# Reading an Interface One Substitution at a Time

The target is an imm11 family protein from Hyphomicrobiales.

Target sequence: MDLLTEDDEGIPRGYSDFPWYGSHVLILRSDAAEGLRDIMRPYGEFLPLKGGNGLELFNATTVLDALDEGRSEIIRFDDGDILNIEHYVFHQEVIGNSLIFKLPYRASNLYMQAGFIEQINGMGLYGIGFALVWSDEVHPVRKVIFPPRDQPYRKRQWWWR

Starting binder, a 63-residue minibinder: MIFNFFAYDENGEPDPSEGFKDFSYEELVELKKELEELKKEKPEVGLTDSFFKTFDEIIEEKQ

The two are predicted to dock like this:
Amino acid sequence: MDLLTEDDEGIPRGYSDFPWYGSHVLILRSDAAEGLRDIMRPYGEFLPLKGGNGLELFNATTVLDALDEGRSEIIRFDDGDILNIEHYVFHQEVIGNSLIFKLPYRASNLYMQAGFIEQINGMGLYGIGFALVWSDEVHPVRKVIFPPRDQPYRKRQWWWR
Amino acid sequence: MIFNFFAYDENGEPDPSEGFKDFSYEELVELKKELEELKKEKPEVGLTDSFFKTFDEIIEEKQ
């Protein structure tokens, strides 16, 4: 099914505004990074990648000791550092108003509050998603994808030659 | 509520290779070289050995 370079809306198959969602970094298309820069800049740094691929790297610099280690289910390396978290509980008071943060361990993922997702809604992002890892109340929404399934797809003129 | 990012396949399941599916082998090799140089110049950036292991697997799939 990879015979076409574009879908029916003119978007290349396999395209994502965030081609990489790493445990420590994001790699973004430059026009997505331009649209997101002011929202994300308080929480990290954008590093331009010099190749001709039109990419930037976001490195989160906001580190919060926000995990409730007593209530979370944590798998650790032999040296005691966190390997994986099977069940998350956070200290919301530590997170405060930070929209994006990481935890103080070597393999930390990037985490964001729902307010970040709300701010980026309608920006025309494509091929990205967000999975709920913790809520202090019951919430029916477990995943948010872009473009949202119930909204008209908004075309952008970023398809390159 | 606290979320993390995920890349997803056509079924909505996590797949870290999905975002690079439209990159050529040559583009990924060039990107890898650039990321290796960035790691040397800015070791505080979280470009780990685990990141590069996954990235190498994605490159290998293009061959």

Every structure and every verdict below is computed; the labels rest on predicted interfaces, and no affinity has been measured.

## Asparagine 4 to lysine, glutamate 44 to aspartate, glycine 46 to glutamate

As a result of asparagine 4 to lysine, glutamate 44 to aspartate and glycine 46 to glutamate, predicted affinity increases, and this variant becomes the running best. Binder residue 4 lies on the first strand. Lys4 keeps what Asn4 had: backbone pairing with target Ala131 and packing against Tyr111 and Val133. Residue 44, in a loop, has no steady contact before or after. The visible change is at loop residue 46, where glycine only grazes target His24 and Val25. Glu46 makes a backbone hydrogen bond to His24, a salt bridge with Lys102 and a side-chain hydrogen bond to the backbone of Ala107. A negative side chain near a target lysine is a plausible source of the gain, though the three substitutions are not separated.

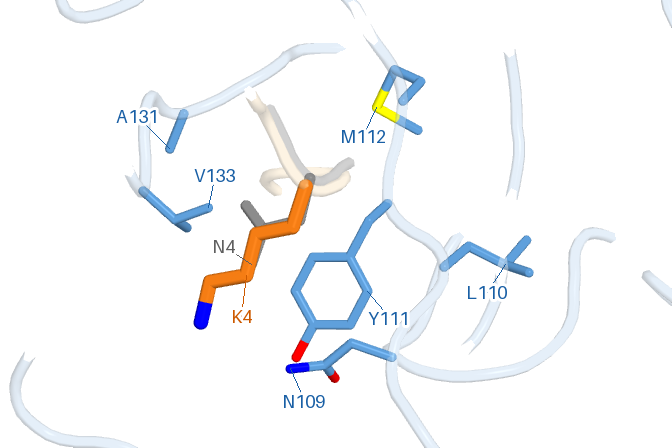
Asparagine 4 to lysine, with target residues Asn109, Leu110, Tyr111, Met112, Ala131 and Val133; the old side chain is gray, the new one orange and the target blue. The close-ups each come from a single predicted structure, whose polar contacts are dashed; a bond that most other predictions lack is treated as absent in the text.

## Tyrosine 8 to valine, leucine 35 to proline

So, the tyrosine 8 to valine and leucine 35 to proline variant versus the running best: it is predicted to bind weaker, and it is set aside. Tyr8, in the loop after the first strand, packs on target Ile128, Gly129, Ile145, Pro147 and Pro148, and its side chain hydrogen-bonds to the backbone of Phe146. Val8 keeps Ile128 and Ile145 and adds Gly127, but loses the prolines and the hydrogen bond. On helix 1, Leu35 packs against Ile27 and Leu49, while Pro35 only grazes Leu49. Both positions give up contact with the target, which probably contributes to the drop.

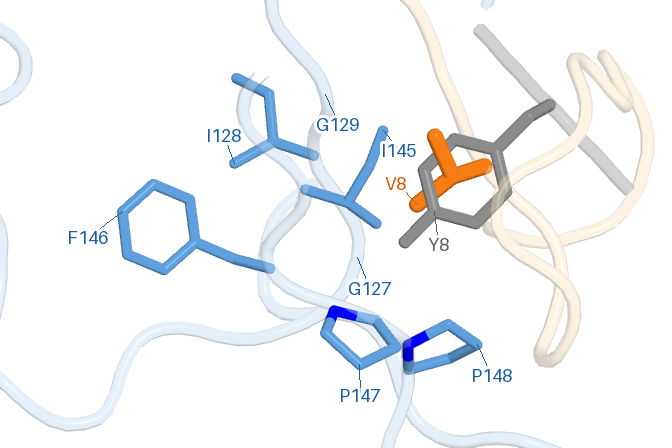
Tyrosine 8 to valine, beside target residues Gly127, Ile128, Gly129, Ile145, Phe146, Pro147 and Pro148.

## Phenylalanine 3 to arginine, isoleucine 58 to leucine

Looking at phenylalanine 3 to arginine with isoleucine 58 to leucine, the predicted verdict is neutral, so the running best stays. Phe3, on the first strand, sits among target Met112, Ala114, Ile117, Phe130, Ala131 and Leu132. Arg3 retains the backbone pairing with Met112 and the packing on Phe130, Ala131 and Leu132, and adds Ile145. Its side chain also hydrogen-bonds to the backbones of Phe130, Arg142 and Lys143. On helix 2, Ile58 packs on target Trp20, whereas Leu58 finds no steady partner. The new polar contacts may offset the greasy ones that are lost.

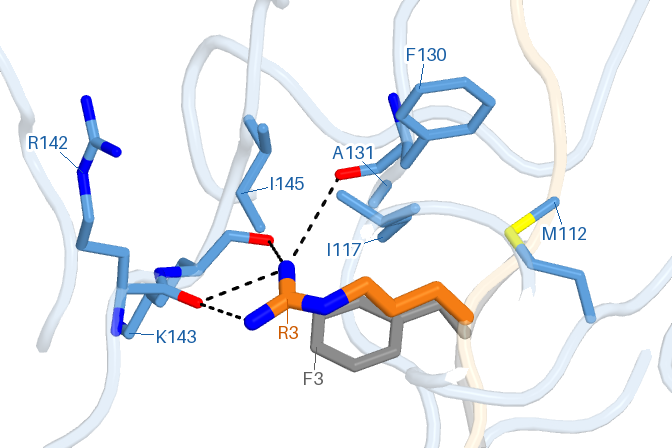
Phenylalanine 3 to arginine, with target residues Met112, Ile117, Phe130, Ala131, Arg142, Lys143 and Ile145.

## Aspartate 22 to glutamate, leucine 38 to methionine, leucine 47 to phenylalanine

As a result of aspartate 22 to glutamate, leucine 38 to methionine and leucine 47 to phenylalanine, predicted affinity decreases, and the running best is unchanged. Locally, little seems wrong. Glu22, in a loop, keeps the salt bridge that Asp22 makes with target Arg29. Met38, on helix 1, still packs on Leu47 and Leu57 of the target. Phe47, in the loop between the helices, packs on target Leu57, which Leu47 only brushes. Elsewhere, binder Glu41 loses its salt bridge with target Lys50. That lost charge pair may matter, but the contacts do not clearly explain the result.

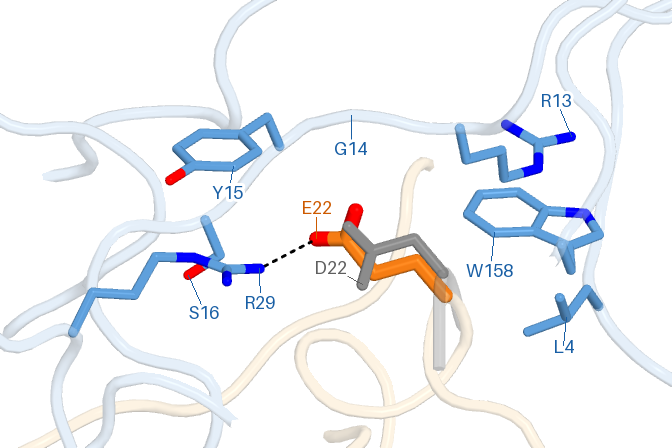
Aspartate 22 to glutamate, with target residues Leu4, Arg13, Gly14, Tyr15, Ser16, Arg29 and Trp158.

## Glutamate 27 to tyrosine, glutamate 61 to methionine, lysine 62 to tyrosine

So, the variant with glutamate 27 to tyrosine, glutamate 61 to methionine and lysine 62 to tyrosine versus the running best: the variant is predicted to bind weaker and is not kept. Glu27, on helix 1, lightly touches target Asn53. Tyr27 does more, packing on Gly52, Asn53 and Leu55. Residues 61 and 62, near the end of helix 2, have no steady target contact in either version. Meanwhile binder Leu38 loses target Leu57, and Glu41 again loses its salt bridge with Lys50. The larger aromatic contact at 27 apparently does not make up for losses elsewhere.

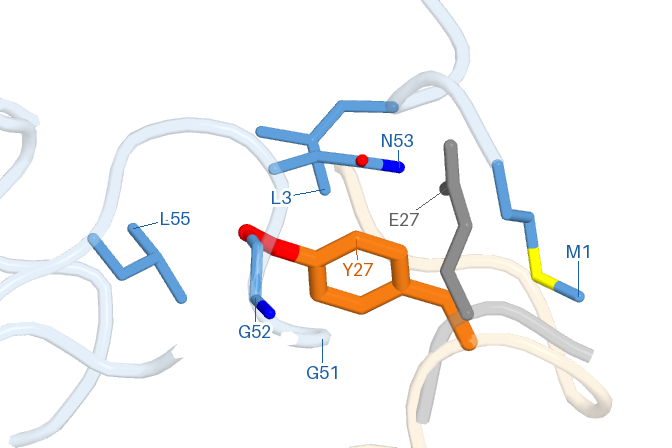
Glutamate 27 to tyrosine, with target residues Met1, Leu3, Gly51, Gly52, Asn53 and Leu55.

## Valine 45 to threonine, leucine 47 to valine, lysine 62 to threonine

Looking at valine 45 to threonine, leucine 47 to valine and lysine 62 to threonine, the predicted verdict is strongly unfavorable, and the running best stays. Residues 45 and 47 share the loop between the helices. Val45 packs on target Asn59, while Thr45 merely skims Leu47 and Asn59. Leu47 has light contact with Val25 and Leu57, and Val47 retains only a trace of the latter. Residue 62 touches nothing in either version. Smaller or more polar side chains probably cover this greasy patch less well, although such modest contact changes do not account for so large a fall.

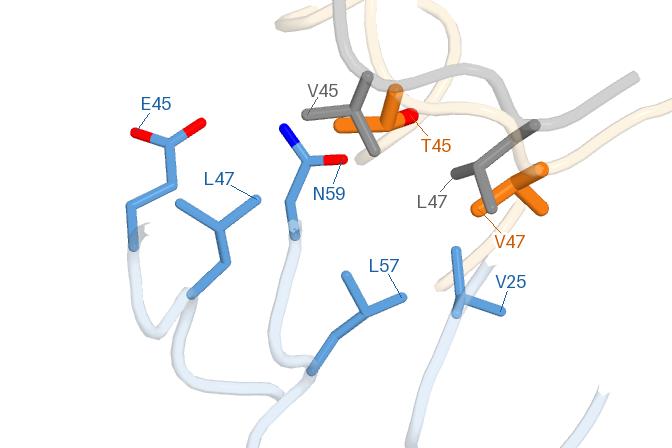
Valine 45 to threonine and leucine 47 to valine, with target residues Val25, Glu45, Leu47, Leu57 and Asn59.

## Tyrosine 8 to threonine, glutamate 27 to serine

As a result of tyrosine 8 to threonine and glutamate 27 to serine, predicted affinity holds, so nothing is carried forward. Thr8 gives up Tyr8's reach to Gly129, Ile145 and the two prolines, along with the side-chain bond to Phe146, but its backbone pairs with target Gly127. On helix 1, Ser27 hydrogen-bonds to Asn53 through both backbone and side chain, where Glu27 only touches it. New salt bridges link binder Glu10 to target Arg13 and Glu13 to Arg149, while the one from Glu41 to Lys50 disappears. Polar gains may balance the lost aromatic packing.

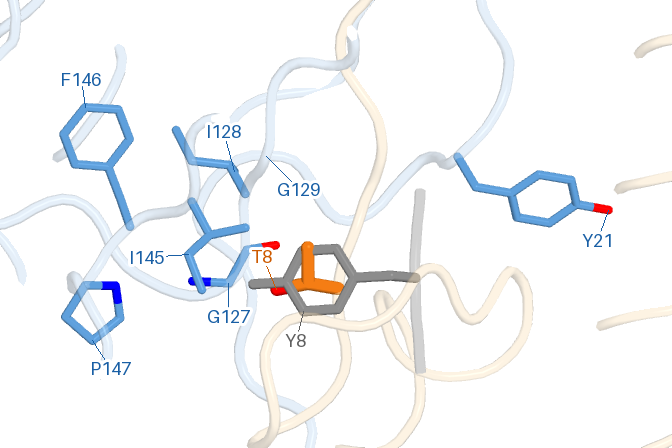
Tyrosine 8 to threonine, with target residues Tyr21, Gly127, Ile128, Gly129, Ile145, Phe146 and Pro147.

## Isoleucine 2 to proline, tyrosine 8 to proline, glutamate 34 to aspartate

So, the isoleucine 2 to proline, tyrosine 8 to proline and glutamate 34 to aspartate variant versus the running best: it is predicted to bind tighter, and it becomes the new running best. Ile2, in the loop before the first strand, packs among target Phe90, Ile95, Phe101, Tyr111, Gln113, Val133 and Trp134. Pro2 drops Tyr111 and Gln113 and one of two backbone bonds, keeping the one to Val133. Pro8 packs on Gly127, Ile128 and Ile145. Asp34, on helix 1, keeps Leu49 and the side-chain bond to the backbone of Gly51. Proline is still greasy enough for the pocket at position 2, but the contacts alone do not explain the improvement, nor do they show which substitution drives it.

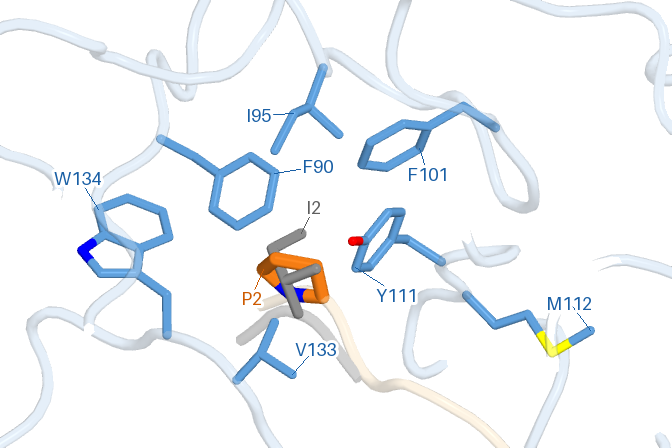
Isoleucine 2 to proline, with target residues Phe90, Ile95, Phe101, Tyr111, Met112, Val133 and Trp134.

## Phenylalanine 55 to histidine, isoleucine 58 to leucine

Looking at phenylalanine 55 to histidine and isoleucine 58 to leucine, the predicted verdict is neutral, and the running best stands. Both residues lie on helix 2 and face target Tyr21. Phe55 packs on that tyrosine and bonds to it through its backbone; His55 still packs there but hydrogen-bonds through its side chain. Leu58 packs on Tyr21 just as Ile58 does. Nearby Phe51 loses its own backbone bond to Tyr21. Histidine's aromatic ring probably lets it stand in for phenylalanine here.

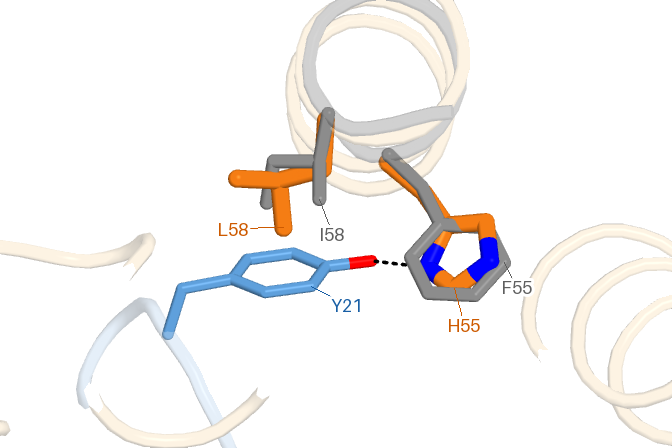
Phenylalanine 55 to histidine and isoleucine 58 to leucine, around target residue Tyr21.

## Lysine 4 to phenylalanine, glycine 19 to alanine, phenylalanine 51 to tryptophan

As a result of lysine 4 to phenylalanine, glycine 19 to alanine and phenylalanine 51 to tryptophan, predicted affinity holds, and the running best is retained. The binder nevertheless shifts on the target. Lys4 packs on Asn109, Tyr111 and Val133 and pairs with Ala131, whereas Phe4 pairs with Ala114 and packs on Leu132 and Ser135. Ala19, in a loop, grazes only target Pro19. On helix 2, Trp51 exchanges Tyr21 for Trp20 and Ile27. The greasy phenylalanine may favor the new placement, which seems to trade one set of contacts for another of similar worth.

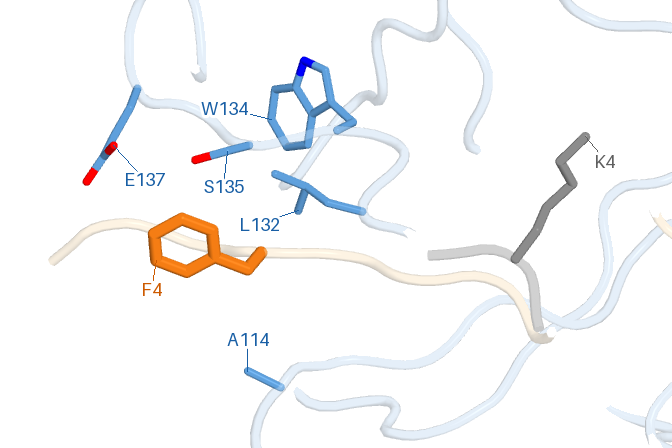
Lysine 4 to phenylalanine, the old binder laid over the new pose, with target residues Ala114, Leu132, Trp134, Ser135 and Glu137.

## Glutamate 10 to aspartate, phenylalanine 23 to valine, lysine 42 to tryptophan

So, the glutamate 10 to aspartate, phenylalanine 23 to valine and lysine 42 to tryptophan variant versus the running best: the variant is predicted to bind weaker and is dropped. All three positions are in loops, and the binder settles in a different pose. Asp10 loses a light touch on target Arg149. Phe23 packs on Pro19 and Leu55, but Val23 only skims Arg29 and Gly52. Trp42 gives up Lys42's salt bridge with target Glu45 and packs on Leu47 instead. The smaller valine likely fills its greasy site less well, though the changed pose blurs any single cause.

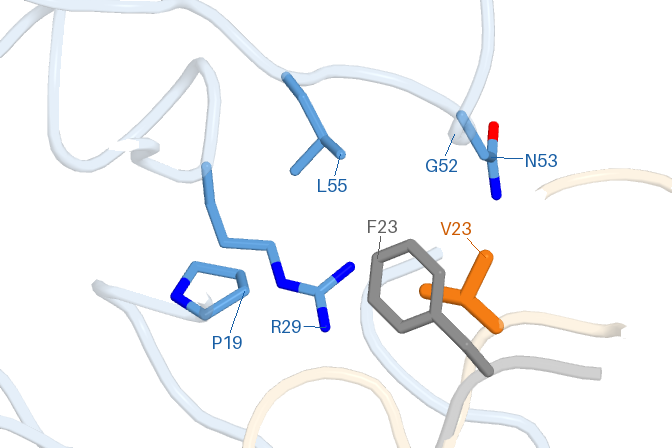
Phenylalanine 23 to valine, with target residues Pro19, Arg29, Gly52, Asn53 and Leu55.

## Aspartate 9 to leucine, phenylalanine 20 to tyrosine, isoleucine 58 to threonine

Looking at aspartate 9 to leucine, phenylalanine 20 to tyrosine and isoleucine 58 to threonine, the predicted verdict is unfavorable, and the running best stays. Asp9, in a loop, has no steady partner. Leu9 gains many: backbone bonds to Tyr21 and Gly129, and packing on Gly129, Phe130, Ala131 and Lys143. Tyr20 pairs with the backbone of target Pro19 and keeps Trp20, but loses Tyr21. Thr58, on helix 2, trades Tyr21 for Trp20. The whole binder shifts, so a greasy residue at 9 may be drawing contact away from a better arrangement.

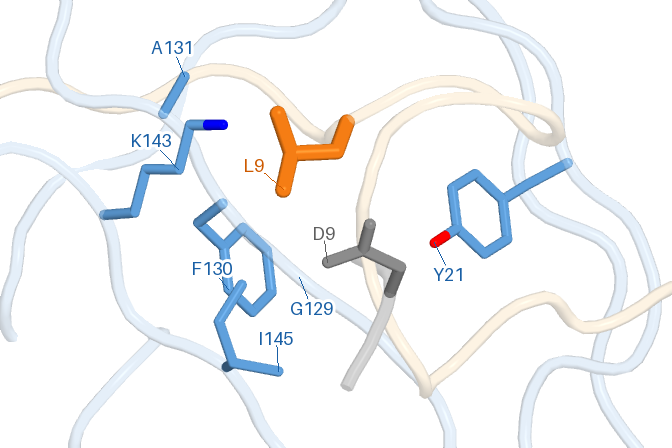
Aspartate 9 to leucine, the old binder laid over the new pose, with target residues Tyr21, Gly129, Phe130, Ala131, Lys143 and Ile145.

## Phenylalanine 5 to alanine, lysine 39 to alanine

As a result of phenylalanine 5 to alanine and lysine 39 to alanine, predicted affinity increases by a large margin, and this variant becomes the running best. Phe5, on the first strand, packs on seven target residues: Trp20, Ser23, Leu26, Leu110, Met112, Ile128 and Phe130. Ala5 keeps only Met112 and Ile128, with a backbone pairing to Leu110. Residue 39, on helix 1, has no steady contact before or after, so position 5 is the likelier source, though this is not isolated. Fewer contacts come with a better prediction, perhaps because the bulky ring is crowded there.

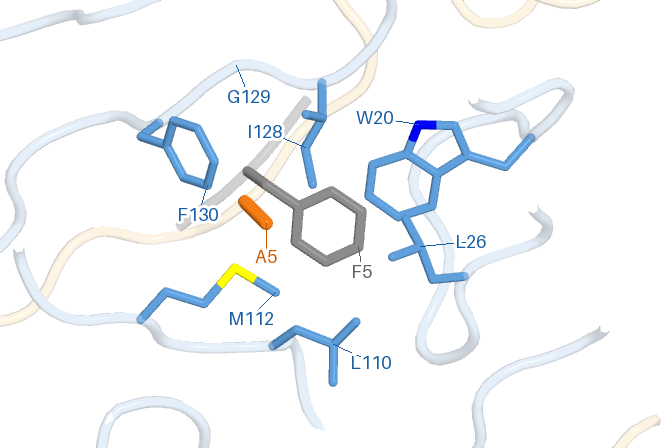
Phenylalanine 5 to alanine, with target residues Trp20, Leu26, Leu110, Met112, Ile128, Gly129 and Phe130.

## Lysine 4 to asparagine, alanine 5 to phenylalanine, glutamate 46 to glycine

So, the lysine 4 to asparagine, alanine 5 to phenylalanine and glutamate 46 to glycine variant versus the running best: it is predicted to bind far weaker, and the running best remains. Three earlier changes are undone together. Phe5 recovers its broad packing, while binder Ala7 loses target Trp20 and Tyr21. Asn4 still pairs with Ala131. Gly46 keeps the backbone bond to His24 but has no side chain to reach the backbone of Ala107. The fall is consistent with phenylalanine being too large at position 5, but the other two reversals may share in it.

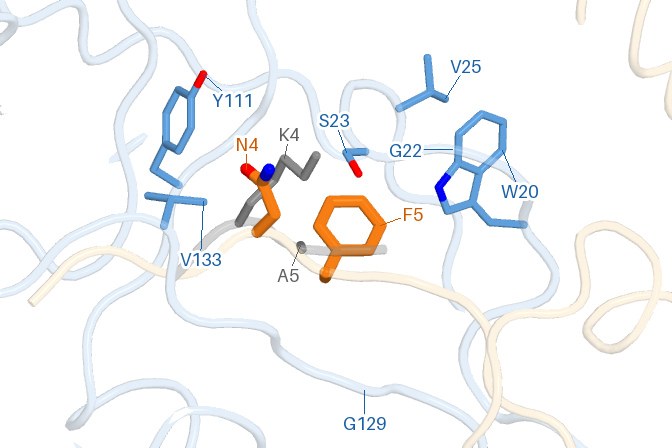
Alanine 5 to phenylalanine and lysine 4 to asparagine, with target residues Trp20, Gly22, Ser23, Val25, Tyr111, Gly129 and Val133.

## Proline 2 to tyrosine, lysine 4 to histidine, leucine 31 to alanine

Looking at proline 2 to tyrosine, lysine 4 to histidine and leucine 31 to alanine, the predicted verdict is unfavorable, and nothing is carried forward. Tyr2 bonds to the backbones of both Val133 and Trp134, but no longer packs on Phe101 or Val133. His4 keeps the pairing with Ala131 and the packing on Tyr111. On helix 1, Leu31 packs on target Leu55, which Ala31 only grazes. The smaller alanine offers less greasy surface, a likely contributor among three candidates.

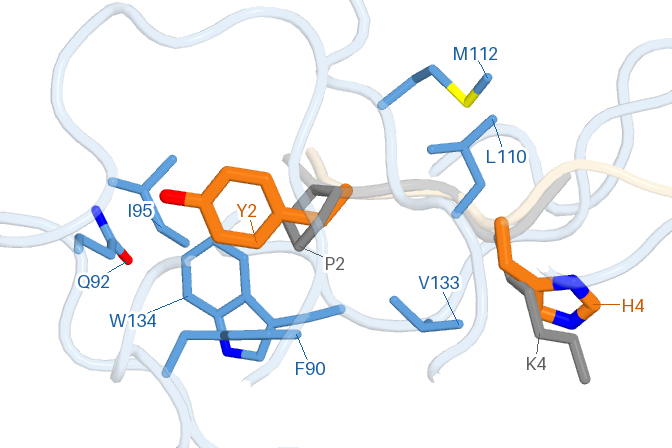
Proline 2 to tyrosine and lysine 4 to histidine, with target residues Phe90, Gln92, Ile95, Leu110, Met112, Val133 and Trp134.

## Lysine 4 to tyrosine, glycine 12 to arginine

As a result of lysine 4 to tyrosine and glycine 12 to arginine, predicted affinity decreases sharply, and the running best stays. The binder shifts again. Tyr4 abandons Asn109, Tyr111 and the pairing with Ala131, packs on Leu132, Ser135, Glu137 and Pro140, and hydrogen-bonds to Glu137. Gly12, in a loop, grazes Val144 and Phe146; Arg12 grazes Tyr21 instead. The bulk of either new side chain may disfavor the original placement, and the two cannot be told apart.

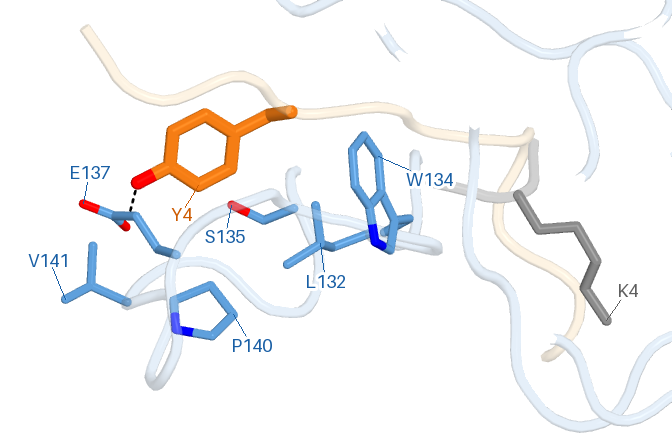
Lysine 4 to tyrosine, the old binder laid over the new pose, with target residues Leu132, Trp134, Ser135, Glu137, Pro140 and Val141.

## Proline 2 to methionine, glutamate 41 to asparagine

So, the proline 2 to methionine and glutamate 41 to asparagine variant versus the running best: the variant is predicted to bind weaker and is not kept. Met2 gains contact with Tyr111, Met112 and Gln113 and a second backbone bond, to Trp134. At the end of helix 1, Glu41 forms a salt bridge with target Lys50, while Asn41 touches nothing steadily. Losing that charge pair is a plausible cost, since asparagine is neutral, but the change at position 2 may also contribute.

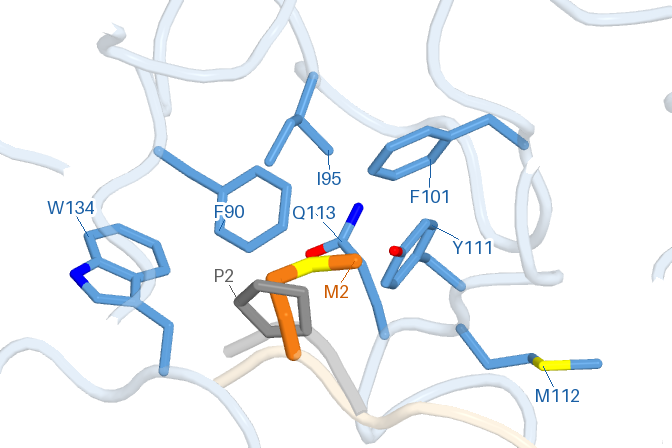
Proline 2 to methionine, with target residues Phe90, Ile95, Phe101, Tyr111, Met112, Gln113 and Trp134.

## Phenylalanine 6 to leucine, glycine 19 to glutamine

Looking at phenylalanine 6 to leucine and glycine 19 to glutamine, the predicted verdict is strongly unfavorable, and the running best stands. Phe6, on the first strand, pairs with target Gly129 and packs on Gly129, Phe130, Ala131 and Val144. Leu6 pairs with Met112 instead and packs on Phe130, Ala131 and Leu132, as the binder shifts. Gln19 packs on Trp20 and hydrogen-bonds to the backbone of Tyr21. Leucine lacks the aromatic ring, which may help hold the original placement, but glutamine 19 could also be involved.

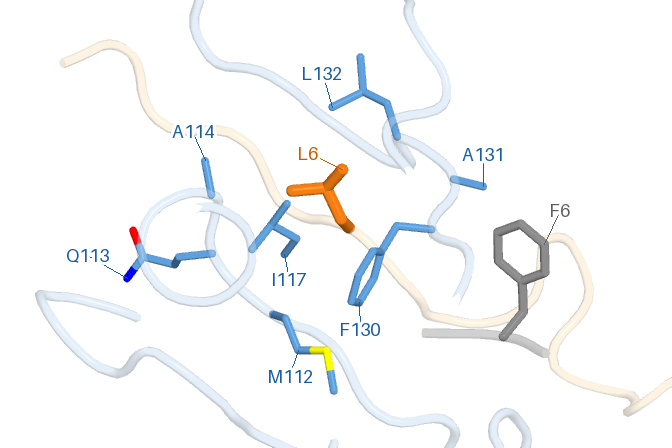
Phenylalanine 6 to leucine, the old binder laid over the new pose, with target residues Met112, Gln113, Ala114, Ile117, Phe130, Ala131 and Leu132.

## The best design

The overall best is the variant that introduces alanines 5 and 39, on top of lysine 4, aspartate 44, glutamate 46, prolines 2 and 8, and aspartate 34. It is predicted to bind far tighter than the starting design.

Final sequence: MPFKAFAPDENGEPDPSEGFKDFSYEELVELKKDLEELAKEKPDVELTDSFFKTFDEIIEEKQ

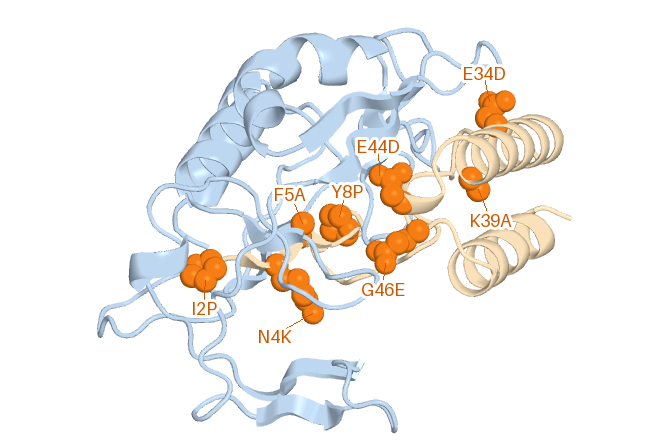
The whole final complex, target pale blue and binder pale orange, with the side chains that differ from the start as orange spheres.

## What this target wants from a binder

The predictions favor a first strand that pairs with the target's Leu110 to Met112 and Gly129 to Ala131 stretches, with side chains chosen by position. Position 5 wants something small: alanine accompanies the largest gain, and restoring phenylalanine accompanies a large loss, though never alone. Position 6 seems to want phenylalanine. Position 3 tolerates phenylalanine or arginine. At position 4, lysine is the safest choice; phenylalanine merely holds, and asparagine, histidine and tyrosine all appear in weaker variants, always with other changes.

Before the strand, proline 2 suits the greasy pocket around Phe90, Ile95, Phe101 and Trp134 better than tyrosine or methionine appears to. Position 8 accepts proline, while threonine holds and valine comes with a loss.

Along helix 1 and its neighboring loops, greasy side chains at 23, 31, 35, 45 and 47 cover target residues such as Leu49, Leu55 and Leu57. Trimming them, or placing proline at 35, accompanies weaker predictions. Acidic residues suit 22, 41 and 46, near Arg29, Lys50 and the loop holding Ala107, although the bridge from 41 can vanish without a net loss. On helix 2, position 55 accepts phenylalanine or histidine against Tyr21.

What to avoid is bulk at position 5, and judging a substitution by contact count: several variants gain contacts and are still predicted to bind weaker.